# Substitutions in a minibinder against ribosomal protein uL18

The target is large ribosomal subunit protein uL18 from Candidatus Dojkabacteria bacterium.

Target sequence: MAHKKEVRRIRRKKYIRKKLSGTSERPRIFVYKSNKYLLVGVADDVTGKVLMSKRTSKDLKRAKEIGIEIGKELKKKKVTTAVFDRSGYVYHGRVQAVADGVRESGIQM

Starting binder sequence: HESEEDRMEREIEEKAQELLEVLRNGGEDGYDMADELMFKYMYEMSVDMAMVANRRAKRRFAEEQAQ

Computed backbone of the complex, before any changes:
């Protein structure tokens, strides 16, 4: 049935997504562009839920600062590695700045 | 008995209806308000399911606006 296509895609993503799957020990950092800001979330894909999130404005400097802040919070939780999921966006601008900030904080990606 | 796929679809549809109502009532702020509600759902349910619900709601809303 066409209505369940999206559900099957979610389940198939979990099955196939070994390289981008997040865990509590190596969480997935993802992004979502809204009209006013970029949401940066940290997901544990075992539970499927967000562990933390932060928002950054259109400012590239602030985007990098948010990445650094996320990295510091991960290190407080004794998490030193993560997987970066550019979430279908071009790896450039604010998306790249967030990832650069997370790496600069000492998180291995 | 309800299958796992049927349960997931029911939850997605319930949240999509809530998001669609936010879009209908939000005027020029509706898309931002729907995103805020979707972000709340990400903490409560699957991130992927919340995104599907939001996309479904926005698609339906756009279709309503085009008629």
């Amino acid at each position: 049935m066409a209505h369940k296509k999206e559900v099957r895609r979610i389940r198939r993503k979990k099955y196939i997504r070994k390289k981008l799957s997040g865990t509590s020990e190596r969480p997935r950092i993802f992004v979502y562009k809204s009209n006013k800001y970029l949401l940066v979330g940290v997901a544990d894909d075992v539970t499927g839920k967000v562990l933390m999130s932060k928002r950054t404005s259109k400012d590239l400097k602030r985007a990098k600062e948010i990445g650094i802040e996320i990295g510091k919070e991960l290190k407080k939780k004794k998490v030193t590695t993560a997987v970066f999921d550019r979430s279908g966006y071009v790896y450039h601008g604010r998306v790249q700045a967030v990832a650069d900030g997370v790496r600069e904080s000492g998180i291995q990606m | 008995h309800e299958s796992e796929e049927d349960r997931m679809e029911r939850e997605i549809e319930e949240k999509a209806q809530e998001l669609l109502e936010v879009l209908r009532n939000g005027g020029e702020d509706g898309y931002d308000m729907a995103d805020e509600l979707m972000f709340k759902y990400m903490y409560e349910m699957s991130v992927d399911m919340a995104m599907v619900a939001n996309r479904r709601a926005k698609r339906r809303f756009a279709e309503e606006q085009a008629q």

All structures and effects on binding described here are computed predictions, plausible but not measured.

1. The first candidate changes methionine 51 to histidine in binder helix 3, where the methionine rests against target Phe30. It is inferior by the score to the starting design, which remains the reference. The binder shifts, and His51 meets target Tyr32 and Tyr89 and hydrogen-bonds to the Ser87 backbone. These gains apparently do not offset losing the Phe30 contact and the backbone hydrogen bond between binder Met42 and target Val50.

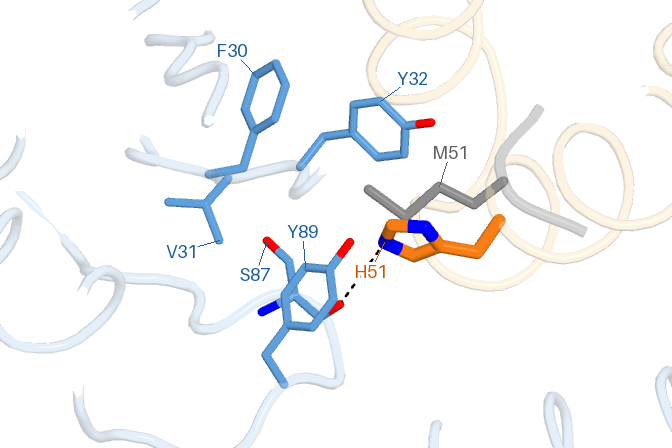
Methionine 51 to histidine near target Phe30, Tyr32, Ser87 and Tyr89, with the old side chain gray, the new one orange and target residues blue. Each close-up shows one of several predicted models, with close polar atoms joined by dashes; only those that persist from model to model count as bonds in the text.

2. In binder helix 2, phenylalanine 39 to aspartate replaces a ring lying against target Tyr32, Tyr37, Leu39 and Arg55. The modelled interaction gets weaker. Asp39 forms only a salt bridge with Arg55, probably a poor exchange for broad nonpolar contact.

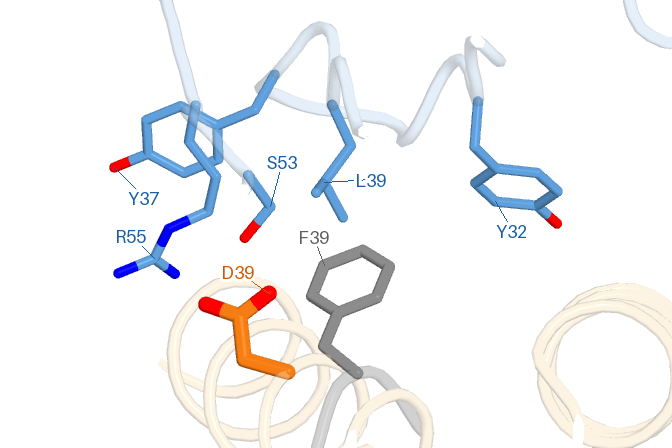
Phenylalanine 39 to aspartate, with target Tyr32, Tyr37, Leu39 and Arg55.

3. Methionine 45 to serine alters a binder loop residue that grazes target Gly48 and Lys49. The score is essentially unchanged, and the substitution is not kept. Ser45 is similarly peripheral, suggesting that the long side chain contributes little.

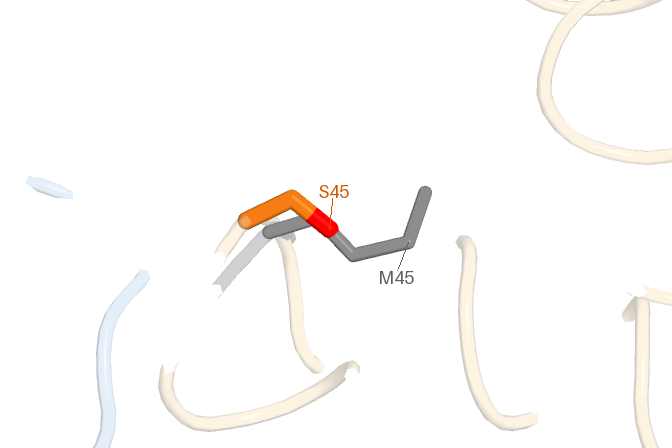
Methionine 45 to serine, with no target residue near enough to draw.

4. Valine 52 to alanine trims a side chain in binder helix 3 that contacts Glu6 and Ile10 of the target's N-terminal helix. This candidate is superior by the score and becomes the reference. Ala52 makes no consistent contact, but the binder moves: its Met42 reaches target Leu39 and its Asp48 pairs with target Arg28, while its Glu5 releases target Val7 and Arg11. The smaller residue may permit a better overall fit.

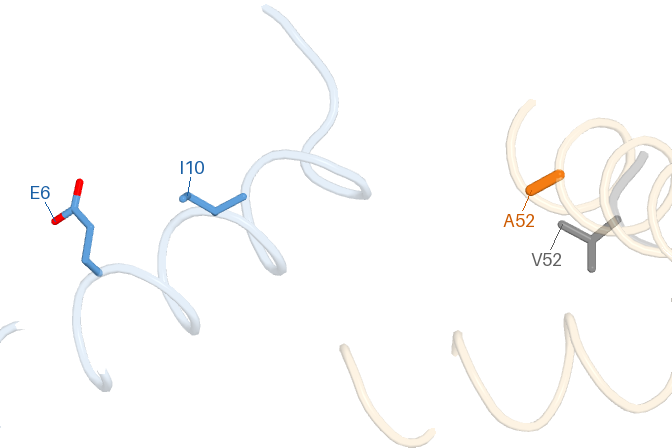
Valine 52 to alanine, with target Glu6 and Ile10.

5. Lysine 40 to glutamate reverses a charge in binder helix 2, at a position without lasting target contact. The modelled interaction gets much stronger, and the new reference carries both Ala52 and Glu40. Glu40 also stays clear of the target, but the binder repositions, restoring salt bridges from its Glu5 and Asp6 to target Arg11 and Lys4 while giving up some contacts with target Lys36 and Tyr37. Added negative charge plausibly suits a target rich in lysine and arginine.

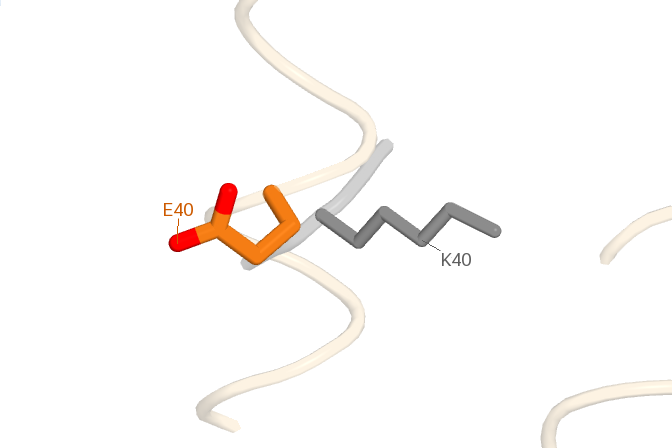
Lysine 40 to glutamate, with no target residue within drawing range.

6. Asparagine 54 to glutamine lengthens a residue in binder helix 3 that only brushes target Tyr32. By the score, the candidate is far inferior. Gln54 is just as marginal, yet the binder shifts and its helix 1 loses contacts with target Lys4, Val7 and Arg11. The local contacts do not explain this.

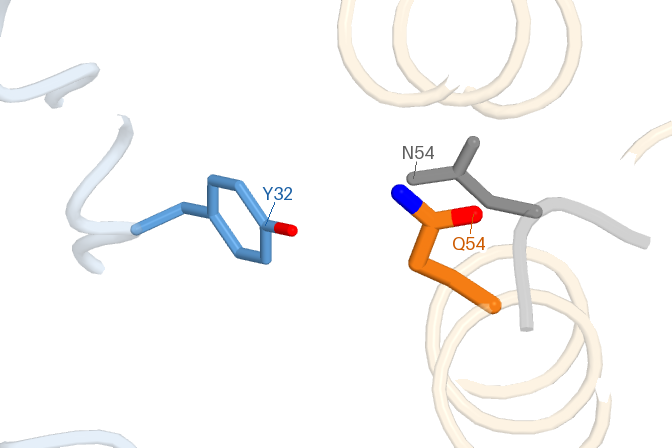
Asparagine 54 to glutamine, with target Tyr32.

7. Methionine 45 to phenylalanine places a ring in the binder loop, where methionine skims target Gly48 and Lys49. A much weaker modelled interaction results. Phe45 gains no contact, and the binder moves, losing the same helix 1 contacts. Since serine is tolerated in the starting design, rigid bulk may be the difficulty.

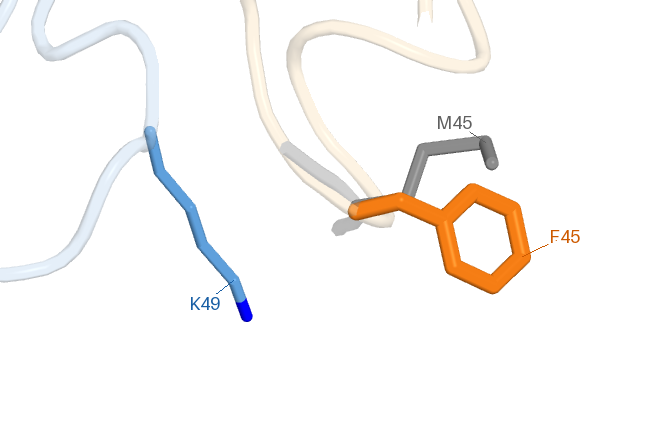
Methionine 45 to phenylalanine, with target Lys49.

8. Aspartate 35 to glutamate extends a side chain in binder helix 2 that nestles against target Tyr32 and Ser34 and hydrogen-bonds to both. The candidate is far inferior by the score. No reliable binding arrangement is predicted, so new contacts cannot be assigned. With the charge unchanged, the extra length is the likely problem.

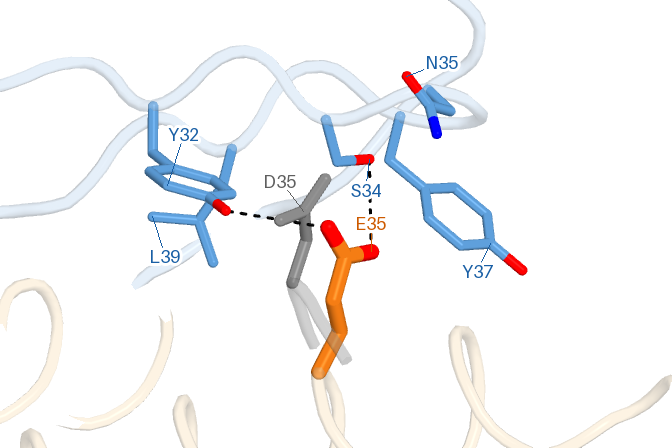
Aspartate 35 to glutamate, with target Tyr32, Ser34 and Leu39.

9. Aspartate 32 to glutamate lengthens a residue in binder helix 2 that fits against a target loop, hydrogen-bonding to Ser34 and the backbone of Asn35 and Lys36. The modelled interaction weakens sharply. Glu32 touches target Lys36 and Tyr37 but makes none of those bonds, and binder Asp35 also loses its bond to Ser34. An additional methylene probably carries the carboxylate past its partners.

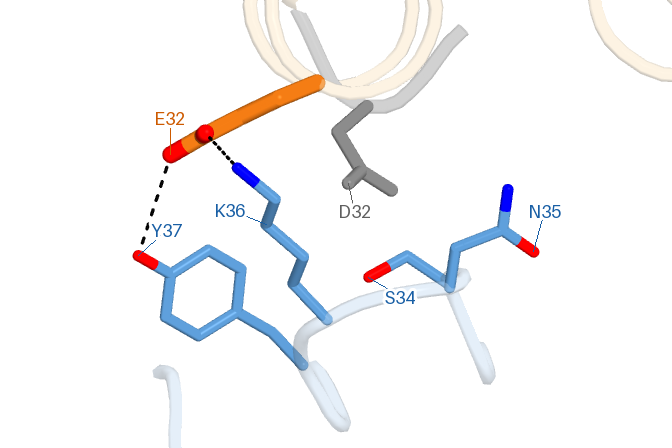
Aspartate 32 to glutamate, with target Ser34, Asn35, Lys36 and Tyr37.

10. Tyrosine 43 to leucine, in binder helix 2, removes a residue that covers target Val50 and Met52 and hydrogen-bonds to both the side chain and backbone of Ser53. This candidate is greatly inferior by the score. Leu43 retains only Val50, and binder helix 1 again loses contacts. The site seems to need both the ring's reach and its hydroxyl.

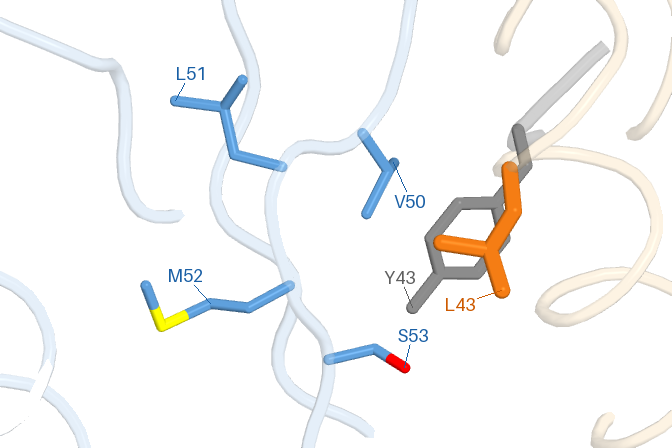
Tyrosine 43 to leucine, with target Val50, Met52 and Ser53.

11. Methionine 42 to isoleucine alters a residue in binder helix 2 that lies against target Phe30 and Val50 and shares a backbone hydrogen bond with the latter. The modelled interaction becomes far weaker. The binder shifts, and Ile42 touches only Val50, without the hydrogen bond. A shorter, β-branched side chain presumably cannot follow methionine's path to Phe30.

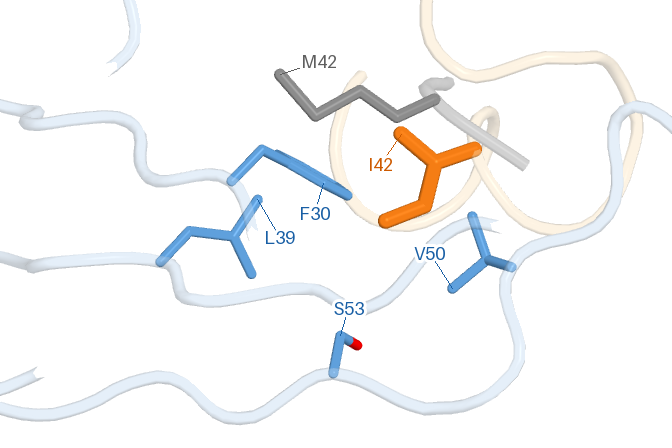
Methionine 42 to isoleucine, with target Phe30, Leu39 and Val50.

12. Aspartate 48 to leucine removes a charge from binder helix 3, where the aspartate contacts target Ile10 and forms a salt bridge with Arg17. The candidate proves far inferior by the score, and its placement on the target is uncertain. Leucine cannot pair with arginine, which probably matters on this basic target helix.

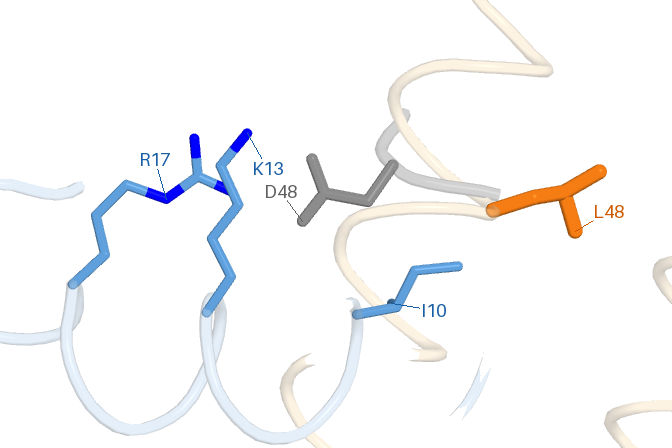
Aspartate 48 to leucine, overlaid on the earlier design's pose, with target Ile10, Lys13 and Arg17.

13. Tyrosine 31 to leucine changes a residue in binder helix 2 that lightly touches target Ser34 and Asn35. The modelled interaction is about the same, and the reference stands. Leu31 just reaches Ser34, suggesting an edge position that does not need a ring.

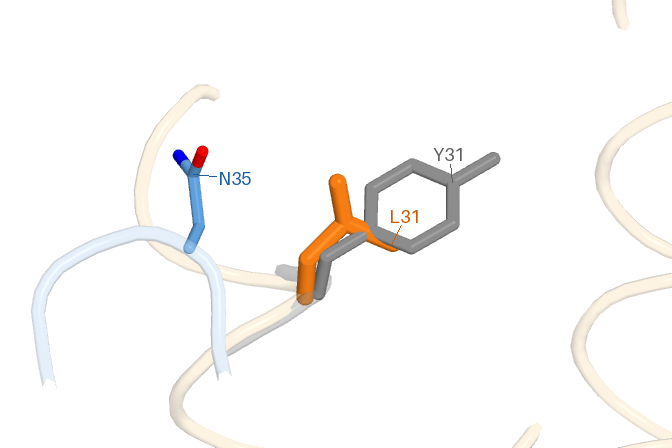
Tyrosine 31 to leucine, with target Asn35.

14. Aspartate 35 to serine shortens the binder residue that hydrogen-bonds to target Tyr32 and Ser34. The result is inferior by the score. Ser35 still rests on Tyr32 but forms neither bond. Together with the glutamate result, this suggests that a small residue fits, while aspartate has the right reach for bonding.

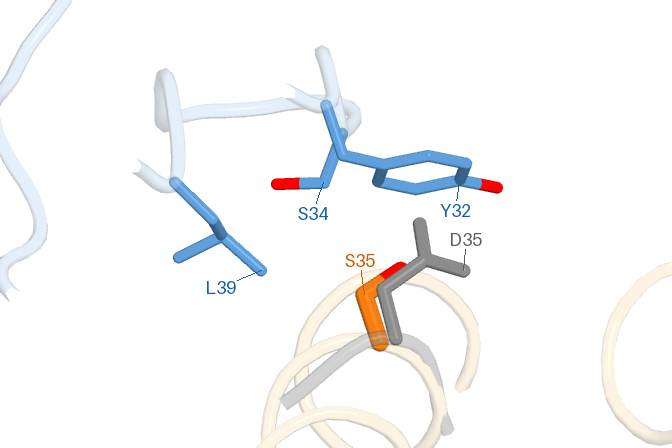
Aspartate 35 to serine, with target Tyr32, Ser34 and Leu39.

15. Lysine 58 to methionine takes away an amine in binder helix 3 that hydrogen-bonds to target Tyr32. The modelled interaction gets much weaker. Met58 scarcely reaches the tyrosine, the binder shifts, and its helix 1 loses contacts with target Lys4 and Val7. The polar tip probably helps hold the binder in position.

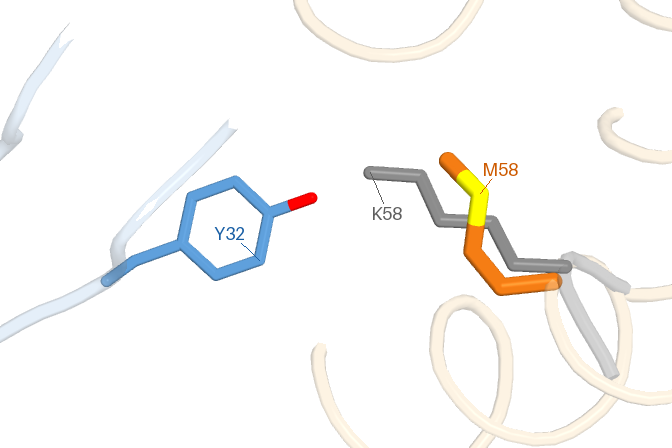
Lysine 58 to methionine, with the old binder overlaid on the new pose, beside target Tyr32.

16. Phenylalanine 39 to isoleucine replaces the ring in binder helix 2, which in the current reference contacts target Phe30, Tyr32, Leu39 and Val40. By the score, this candidate is markedly inferior. Ile39 keeps only Leu39, and binder Asp32 loses its hydrogen bonds to the target loop's backbone. Like aspartate, isoleucine appears unable to cover the surface spanned by the ring, so hydrophobicity alone seems insufficient.

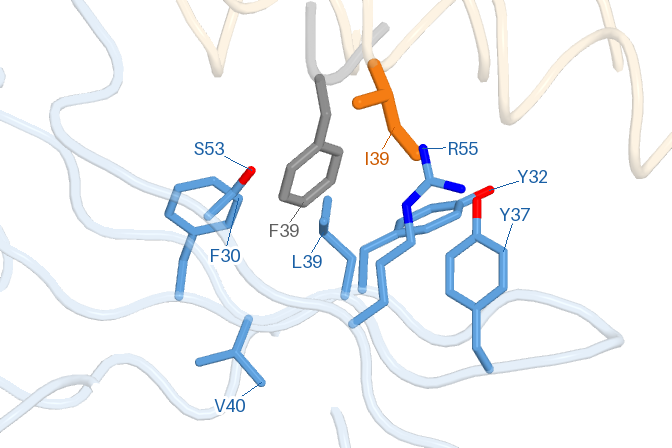
Phenylalanine 39 to isoleucine, with target Phe30, Tyr32, Leu39 and Val40.

17. Aspartate 35 to tyrosine puts a ring where the binder's carboxylate bonds to target Tyr32 and Ser34. The candidate is far inferior by the score, and no dependable model of the complex emerges. As with glutamate, the site probably lacks room for a larger side chain.

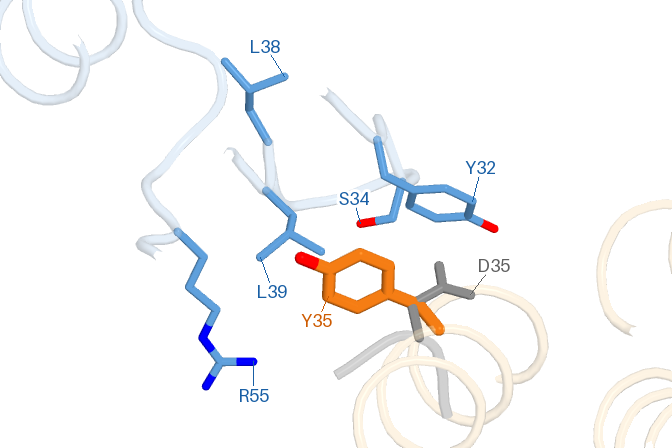
Aspartate 35 to tyrosine, with target Tyr32, Ser34, Leu39 and Arg55.

The best design is candidate 5, which combines valine 52 to alanine with lysine 40 to glutamate. It is far superior to the start by the score, and its interface is predicted with confidence.

Final binder sequence: HESEEDRMEREIEEKAQELLEVLRNGGEDGYDMADELMFEYMYEMSVDMAMAANRRAKRRFAEEQAQ

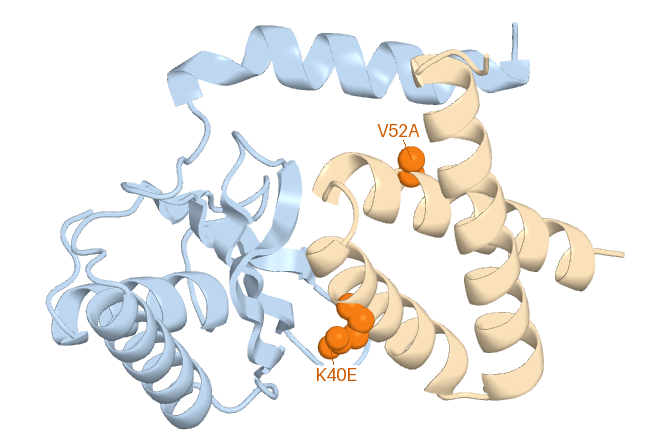
The final complex, with the target pale blue, the binder pale orange and the substituted side chains, Glu40 and Ala52, as orange spheres.

Against this target, the predictions favor a binder whose helix 2 covers the exposed strands. This takes an aromatic ring at binder position 39 against target Phe30, Tyr32, Leu39 and Val40, a flexible methionine at 42 against Phe30 and Val50, and a tyrosine at 43 that bonds to Ser53. Around this core they favor precisely sized polar groups on the binder: aspartates at 32 and 35 for target Tyr32 and the Ser34 to Lys36 loop, aspartate at 48 for Arg17, and lysine at 58 for Tyr32.

The predictions also favor a small residue at binder position 52 and an acidic one at 40. Salt bridges from binder helix 1 to target Lys4 and Arg11 accompany the best design, although no substitution tests them directly. Binder position 31 tolerates leucine, and 45 tolerates serine in the starting design. The changes to avoid in the binder are lengthening residues 32, 35 or 54, replacing the core with shorter aliphatic side chains, removing the charge at 35, 48 or 58, and introducing phenylalanine at 45 or histidine at 51.